The target is the ribosomal processing cysteine protease Prp from a Tissierellia bacterium, or possibly one domain of it. Its site combines helices, strands and loops, with charged side chains interspersed among hydrophobic ones. The binder is an antibody Fv, numbered sequentially along each chain. All structures and binding outcomes here come from computation, not measurement.

Target sequence: MITITFFKRQGELLGFDSSGHAGYADPGEDIVCAGVSAILYAVANTLSERGANAYIEEGDNRLRVKIVDMSYQDPAIQAVLRVAWTGVIGIEEEYGKFLKIKSKEE

Starting design: VH: QVQLVQSGAEVKKPGASVKVSCKASGYSLTDNFVHWVRQAPGQGLEWMGRIFTYSGTTKYAPRLQDRVTMTRDTSTSTVYMELSSLRSEDTAVYYCASMKRNSEYWGQGTTVTVSS VL: DVVMTQSPLSLPVTLGQPASISCKSSQSLEFSDGIHVVNWFQQRPGQSPRRLIYQLSKRDPGVPDRFSGSGSGTDFTLKISRVEAEDVGVYYCLQPLQDPYLFGQGTRLEIK

The two are predicted to dock like this:
Amino acid sequence: MITITFFKRQGELLGFDSSGHAGYADPGEDIVCAGVSAILYAVANTLSERGANAYIEEGDNRLRVKIVDMSYQDPAIQAVLRVAWTGVIGIEEEYGKFLKIKSKEE
Amino acid sequence: QVQLVQSGAEVKKPGASVKVSCKASGYSLTDNFVHWVRQAPGQGLEWMGRIFTYSGTTKYAPRLQDRVTMTRDTSTSTVYMELSSLRSEDTAVYYCASMKRNSEYWGQGTTVTVSS
Amino acid sequence: DVVMTQSPLSLPVTLGQPASISCKSSQSLEFSDGIHVVNWFQQRPGQSPRRLIYQLSKRDPGVPDRFSGSGSGTDFTLKISRVEAEDVGVYYCLQPLQDPYLFGQGTRLEIK
Repeated sequence: MITITFFKRQGELLGFDSSGHAGYADPGEDIVCAGVSAILYAVANTLSERGANAYIEEGDNRLRVKIVDMSYQDPAIQAVLRVAWTGVIGIEEEYGKFLKIKSKEE
Repeated sequence: QVQLVQSGAEVKKPGASVKVSCKASGYSLTDNFVHWVRQAPGQGLEWMGRIFTYSGTTKYAPRLQDRVTMTRDTSTSTVYMELSSLRSEDTAVYYCASMKRNSEYWGQGTTVTVSS
Repeated sequence: DVVMTQSPLSLPVTLGQPASISCKSSQSLEFSDGIHVVNWFQQRPGQSPRRLIYQLSKRDPGVPDRFSGSGSGTDFTLKISRVEAEDVGVYYCLQPLQDPYLFGQGTRLEIK
């Protein structure tokens, strides 16, 4: 199961921490893992291209992205982070046995 | 070559206003947080506020909030800081800085002297 | 407000010896997942400030590896493993996590 924790402050997103393996299918055939990875890496790359002050950590079945200064408050940065939220919520609606989404207040 | 070039030194009377410009050269000031930081003679650094050049959104230090205004002109890649109701305590070097995650540029500083 | 307190305020060092600058925050800077973010700046005599360290321990491009940042909770340290003549200046810490941004008071590093 993939667990994705979104970090929030007063209703605004700071980032997310995704870990685990969906277990929907074998590696290379797991459309849940592929869909989650595509959404989250697109967001992480977009944040980097826009010069957001992002802390990014990658590992085996792990991606953690957090905006670590007050730049998270900008409406453009929030819109990019909202893409991650909206996208993975959509996957959870269809594949909730393989994906769990949490929030954590900072 | 990438740099931030600030307007020249100013001498002002108490009660006047000053407007300092900060122009990007060698790149466009889009999607940048630009901070203003001042330093009184022999003193440390004081953060005045920031502007995000994409949206024009600003945040100011509470001590200066009633007197400071930051604006931008994206067509000229320039940001401005205006400080009103000047006092002798506002005598300082004023810096602009663009601080992205992996790149940082500071202007050369603008000396503002407030004297009777 | 998160106040950053530096010590020492004056730091005379012999060339080639290590130097250590402390910065303490008035509140914990730890995120819920253990991340800490503190930036360190250097201002050489007559120059604009320059960032050395971001996100606690990452060096900006062109910053020598003799500079390192570390810390946790409220206690943060900038270390210079072997001080060189070009390291003379004033060093500031900053947390970028809450407005207003408050720099530390500065530490003046001098060669004795």

In the starting model, the heavy chain meets target R50, S71, D74 and A76. The light chain lies across target Y55 and the V68 to M70 stretch, and reaches R64, K66 and E106. Each trial edits the incumbent, the best design so far.

## Trial 1: Heavy 31

Variant heavy D31->Y, assessed against the target, shows a predicted loss in affinity. In the incumbent, this CDR-H1 aspartate rests against target R50 and forms a salt bridge with it. Tyrosine is bulkier and neutral, so the missing charge pair is a plausible cause, although the variant cannot be placed reliably on the target.

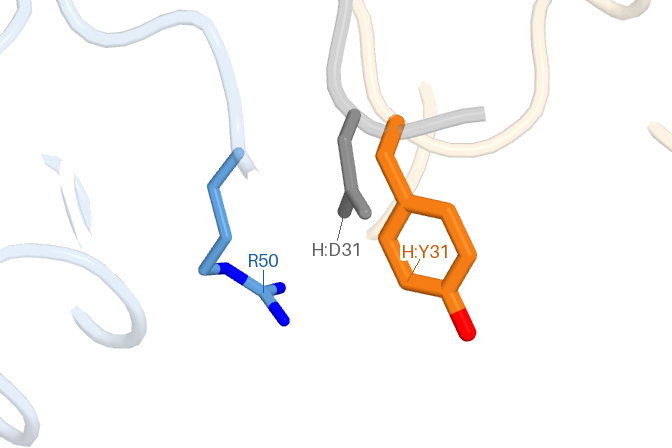
Heavy D31->Y overlaid on the earlier pose near target R50, with the old side chain gray, the new one orange and the target blue. In every panel, a dashed line is a polar contact in that particular model; the discussion ignores those that don't recur across predictions.

## Trial 2: Heavy 31 and 101

Relative to the incumbent, heavy D31->F with heavy R101->I is predicted to make a far poorer binder. Phenylalanine again removes the charge that pairs with target R50, while isoleucine replaces a CDR-H3 arginine that only grazes target S48. The variant's pose is uncertain, and the cost cannot be divided between the edits.

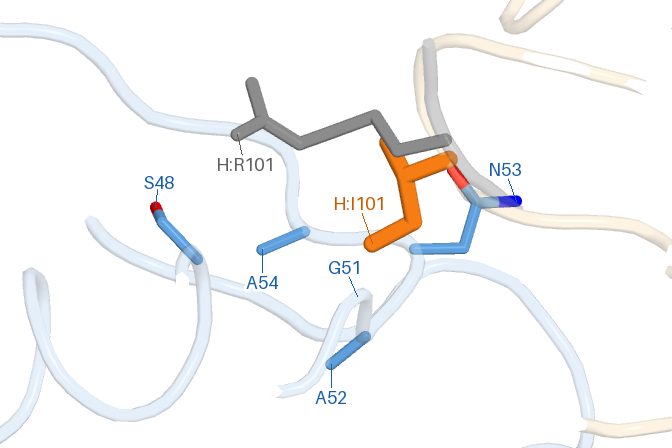
Heavy R101->I overlaid on the earlier pose, with target S48 and G51 to A54.

## Trial 3: Heavy 31 and light 35

If the binder acquires heavy D31->S and light I35->D, the complex is expected to be less stable. Serine is small and polar but cannot form the salt bridge to target R50. In CDR-L1, aspartate puts a charge where isoleucine lies against the ring of target Y55. Either could be costly, and no dependable pose emerges to distinguish them.

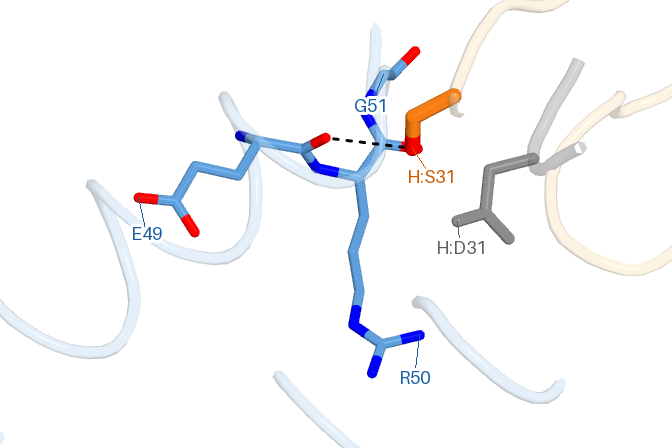
Heavy D31->S with target E49, R50 and G51.

## Trial 4: Light 96

On the model's reading, light P96->Y is a gain for binding. The CDR-L3 proline contacts target D69, whereas the tyrosine reaches target N53. Light F31 also gains contact with target R9 and L14, including a hydrogen bond from its backbone to R9. The benefit may therefore come from both the larger side chain and a resettling of the light chain. The edit is carried forward.

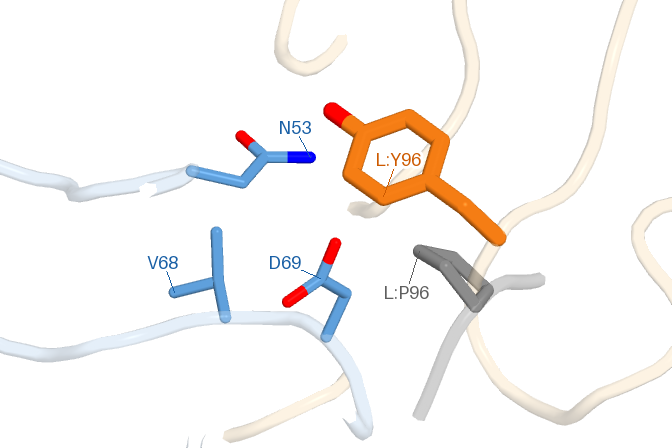
Light P96->Y with target N53, V68 and D69.

## Trial 5: Heavy 55 and light 58

The variant with heavy S55->G and light K58->R shows a large predicted loss in affinity. Glycine removes a CDR-H2 hydroxyl that hydrogen-bonds to target D74 and makes the backbone more flexible. Arginine keeps the charge of the CDR-L2 lysine but brings a broader tip to target Y55. With no trustworthy pose, the cause remains open.

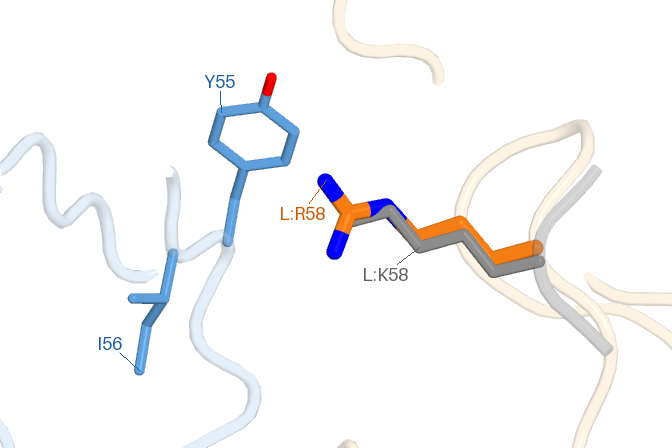
Light K58->R with target Y55 and I56.

## Trial 6: Heavy 101 and light 97

Compared with the incumbent, heavy R101->F with light L97->D is predicted to make a far better binder. Heavy R101, by now salt-bridged to target E49, gives way to a ring that lies against target A54 and Y55, while its backbone hydrogen-bonds to target N53. Light L97 only brushes target M70, but the aspartate forms a salt bridge and a backbone hydrogen bond with target R9.

The heavy chain's other contacts shift too. Heavy F33 trades target A52 and I77 for D74, heavy F52 leaves target A76, heavy Y54 meets target R50, and heavy R50 meets target M70. Both new side chains suit their surroundings, so neither can take sole credit. Both are kept.

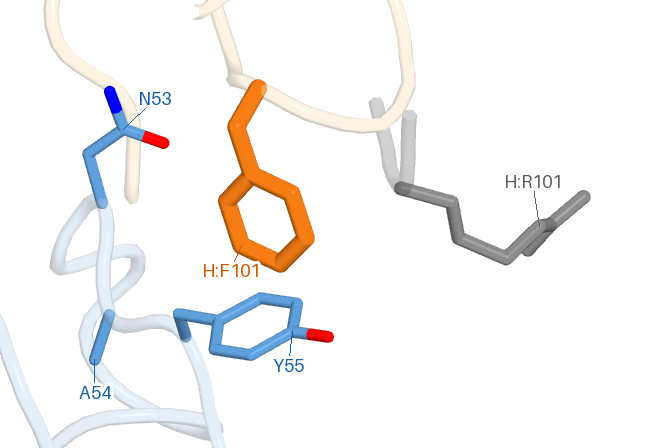
Heavy R101->F with target N53, A54 and Y55, the old binder overlaid on the new pose.

## Trial 7: Heavy 100

With heavy K100->N, the complex is expected to be about as stable as before. The CDR-H3 lysine leans on target N53, which the shorter asparagine scarcely reaches. This suggests that neither the contact nor the charge contributes much. The incumbent keeps its lysine.

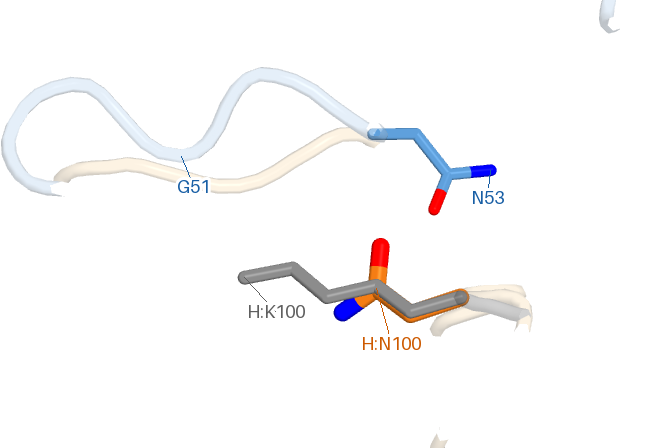
Heavy K100->N with target G51 and N53.

## Trial 8: Heavy 52

By prediction, heavy F52->V is a large loss for binding. The CDR-H2 phenylalanine spans target R50, D74 and I77, while valine reaches only D74. The salt bridge between heavy D31 and target R50 also disappears. Hydrophobicity alone seems insufficient here: the ring's reach probably matters, and may help hold the target arginine in place.

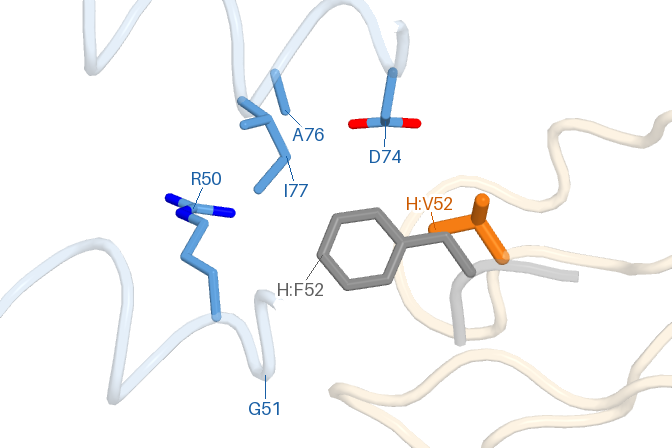
Heavy F52->V with target R50, D74, A76 and I77.

## Trial 9: Heavy 52 and 55

The variant with heavy F52->Y and heavy S55->A shows a predicted gain in affinity. Tyrosine preserves the ring's contact with target D74 and I77 and adds a hydrogen bond to the backbone of target R50. Heavy 55 is now marginal, with serine skimming target D74 and alanine skimming target A76. The new hydrogen bond is an attractive explanation, but the edits are not tested separately. Both enter the incumbent.

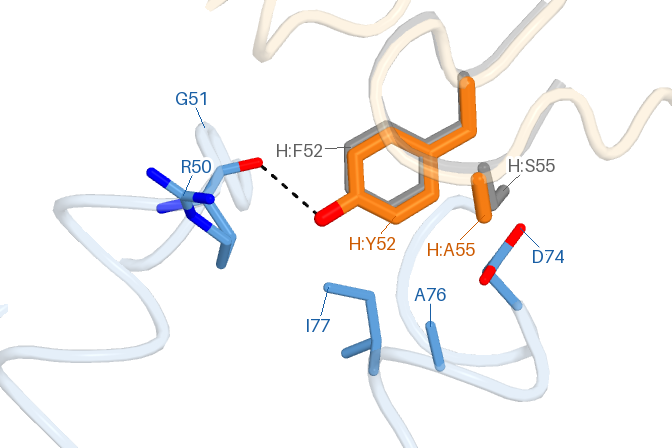
Heavy F52->Y and S55->A with target R50, D74, A76 and I77.

## Trial 10: Heavy 52 and 101

Against the incumbent, heavy Y52->R with heavy F101->G is predicted to make a far poorer binder. Arginine replaces the ring beside target I77 and would bring positive charge near target R50. Glycine removes the ring covering target N53, A54 and Y55. Losing both aromatic surfaces plausibly explains the result, though the variant's placement is too uncertain to confirm it.

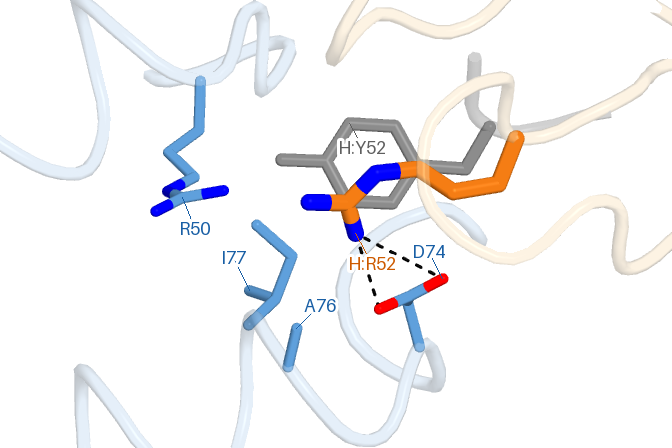
Heavy Y52->R with target R50, D74, A76 and I77.

## Trial 11: Heavy 57

If the binder acquires heavy T57->A, the complex is expected to be less stable. This CDR-H2 threonine hydrogen-bonds to target D74, whereas alanine has no hydroxyl and makes only glancing contact. As the edit comes alone, it gives fairly direct evidence for the value of a donor facing this carboxylate.

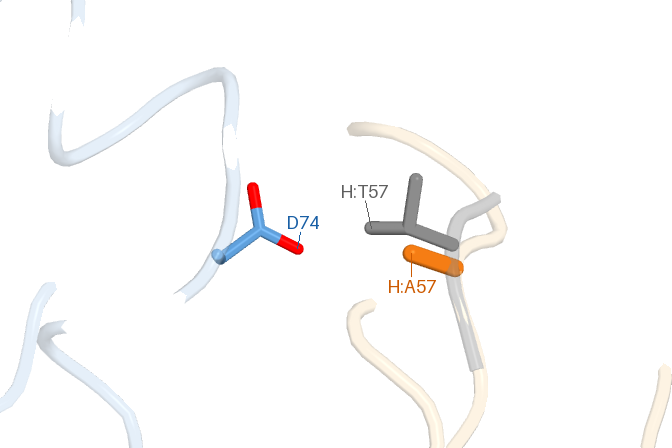
Heavy T57->A with target D74.

## Trial 12: Light 99

As modelled, light D99->E is a loss for binding. Both acids sit against target M70 from CDR-L3, so the local contact explains little. Elsewhere, light D33 gains packing with target K66, but heavy R50 loses target M70 and heavy K100 loses target N53. The extra methylene may nudge the interface out of its preferred fit.

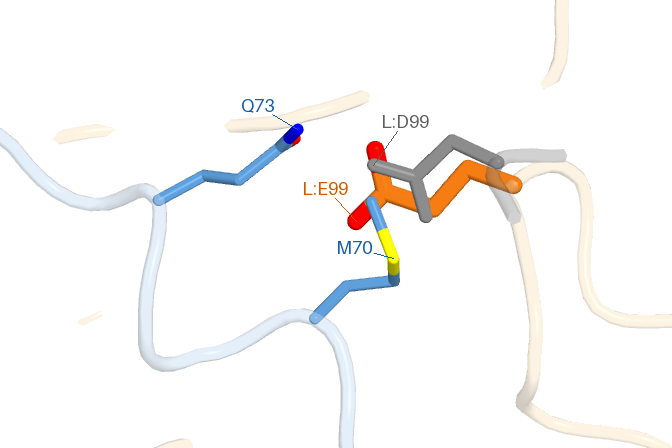
Light D99->E with target M70 and Q73.

## Trial 13: Light 32

Variant light S32->K shows a predicted drop in affinity. The CDR-L1 serine touches target K104 and hydrogen-bonds to target E106 through both backbone and side chain. Lysine keeps the K104 contact and the backbone bond but loses the side-chain bond, and light F31 loses target L14 and E106. A short hydroxyl appears to fit better than a long cation, which forms no salt bridge and may be repelled by K104.

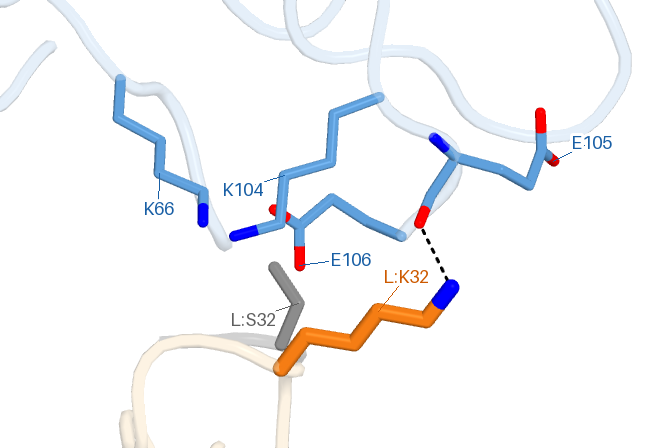
Light S32->K with target K66, K104, E105 and E106.

## Trial 14: Heavy 33 and light 101

Relative to the incumbent, heavy F33->I with light Y101->P is predicted to make a far weaker binder. The CDR-H1 phenylalanine covers target S71 and D74, and the CDR-L3 tyrosine lies against target M70 and hydrogen-bonds to its backbone. Both replacements are smaller, and proline also constrains the loop. No reliable pose is found, so either or both may be responsible.

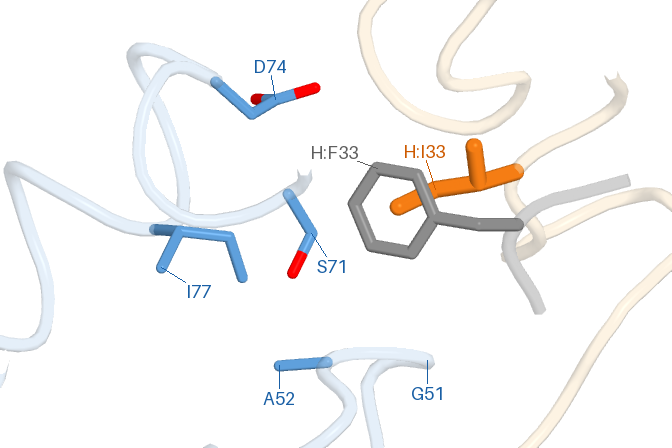
Heavy F33->I with target A52, S71, D74 and I77.

## Trial 15: Heavy 54 and 101

Given heavy Y54->P and heavy F101->D, the complex is expected to be far less stable. Proline retains the tyrosine's contact with target R50, though it may strain CDR-H2. Aspartate keeps the backbone hydrogen bond to target N53 and adds one from its side chain, but gives up the packing across target N53, A54 and Y55. Heavy K100 also loses N53. Polar bonding seems a poor substitute for the ring, although the proline may share the blame.

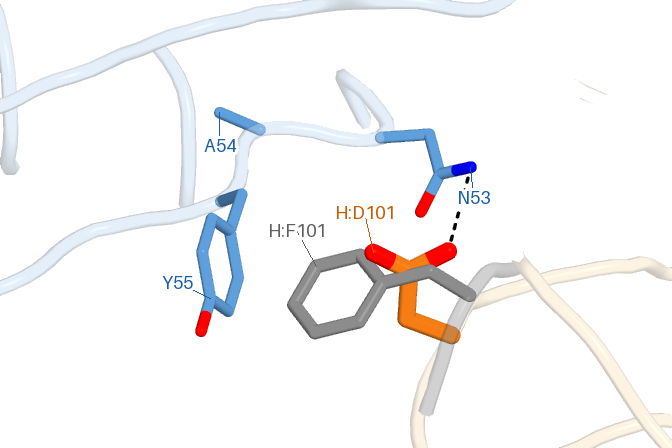
Heavy F101->D with target N53, A54 and Y55.

## Trial 16: Heavy 31 and 100

In the model's judgment, heavy D31->W with heavy K100->H is a large loss for binding. Tryptophan nestles among target T46, L47, R50, A52, A76, I77 and V80 and forms a backbone-to-backbone hydrogen bond with R50. Histidine keeps contact with target N53 and bonds to the backbone of target A52.

However, the salt bridge at heavy 31 is gone, as are the heavy Y52 hydrogen bond, the heavy F33 contact with target D74 and the heavy R50 contact with target M70. The new contacts apparently do not repay those they displace, though neither edit is isolated.

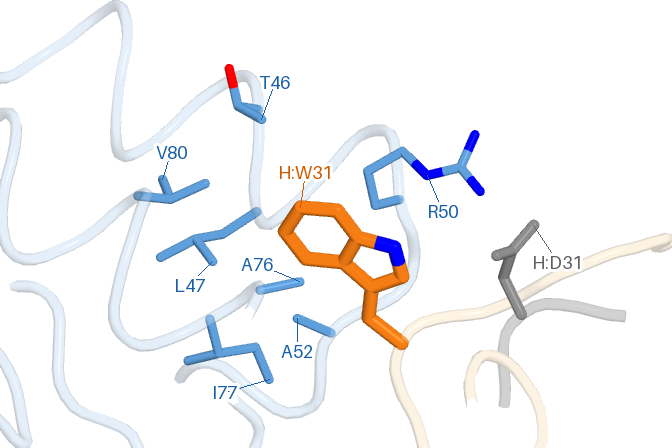
Heavy D31->W with target T46, L47, R50, A52, A76, I77 and V80, the old binder overlaid on the new pose.

## What the target wants

The best design is the incumbent from trial 9, carrying heavy F52->Y, S55->A and R101->F with light P96->Y and L97->D. It is predicted to bind far better than the start, and its interface is modelled with confidence.

Final design: VH: QVQLVQSGAEVKKPGASVKVSCKASGYSLTDNFVHWVRQAPGQGLEWMGRIYTYAGTTKYAPRLQDRVTMTRDTSTSTVYMELSSLRSEDTAVYYCASMKFNSEYWGQGTTVTVSS VL: DVVMTQSPLSLPVTLGQPASISCKSSQSLEFSDGIHVVNWFQQRPGQSPRRLIYQLSKRDPGVPDRFSGSGSGTDFTLKISRVEAEDVGVYYCLQYDQDPYLFGQGTRLEIK

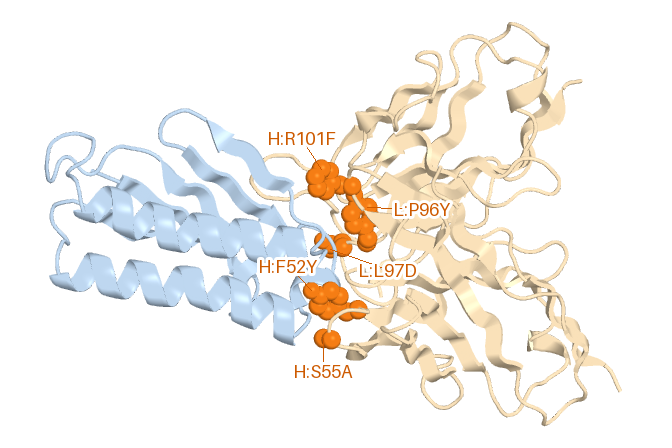
The final complex, with the target pale blue, the binder pale orange and side chains that differ from the start as orange spheres.

On the heavy chain, the predictions favor aspartate at 31 to pair with target R50, an aromatic ring at 52 to reach target I77, and a hydroxyl at 57 for target D74. Paired edits also point to tyrosine as the ring at 52, phenylalanine at 101 over target N53 to Y55, and keeping F33. Heavy 100 appears more tolerant.

On the light chain, they favor serine at 32 for target E106, tyrosine at 96, which finally settles against target D69, and aspartate over glutamate at 99. Aspartate at 97 facing target R9 and Y101 beside target M70 have support from paired edits. Light F31, I35 and V37 surround target V68, and light D33 pairs with target R64 and K66, though none of these is tested alone.

The predictions disfavor neutralizing heavy 31, removing the interface's aromatic rings, lengthening light 32 or 99, and adding bulk that wins new contacts at the expense of established ones.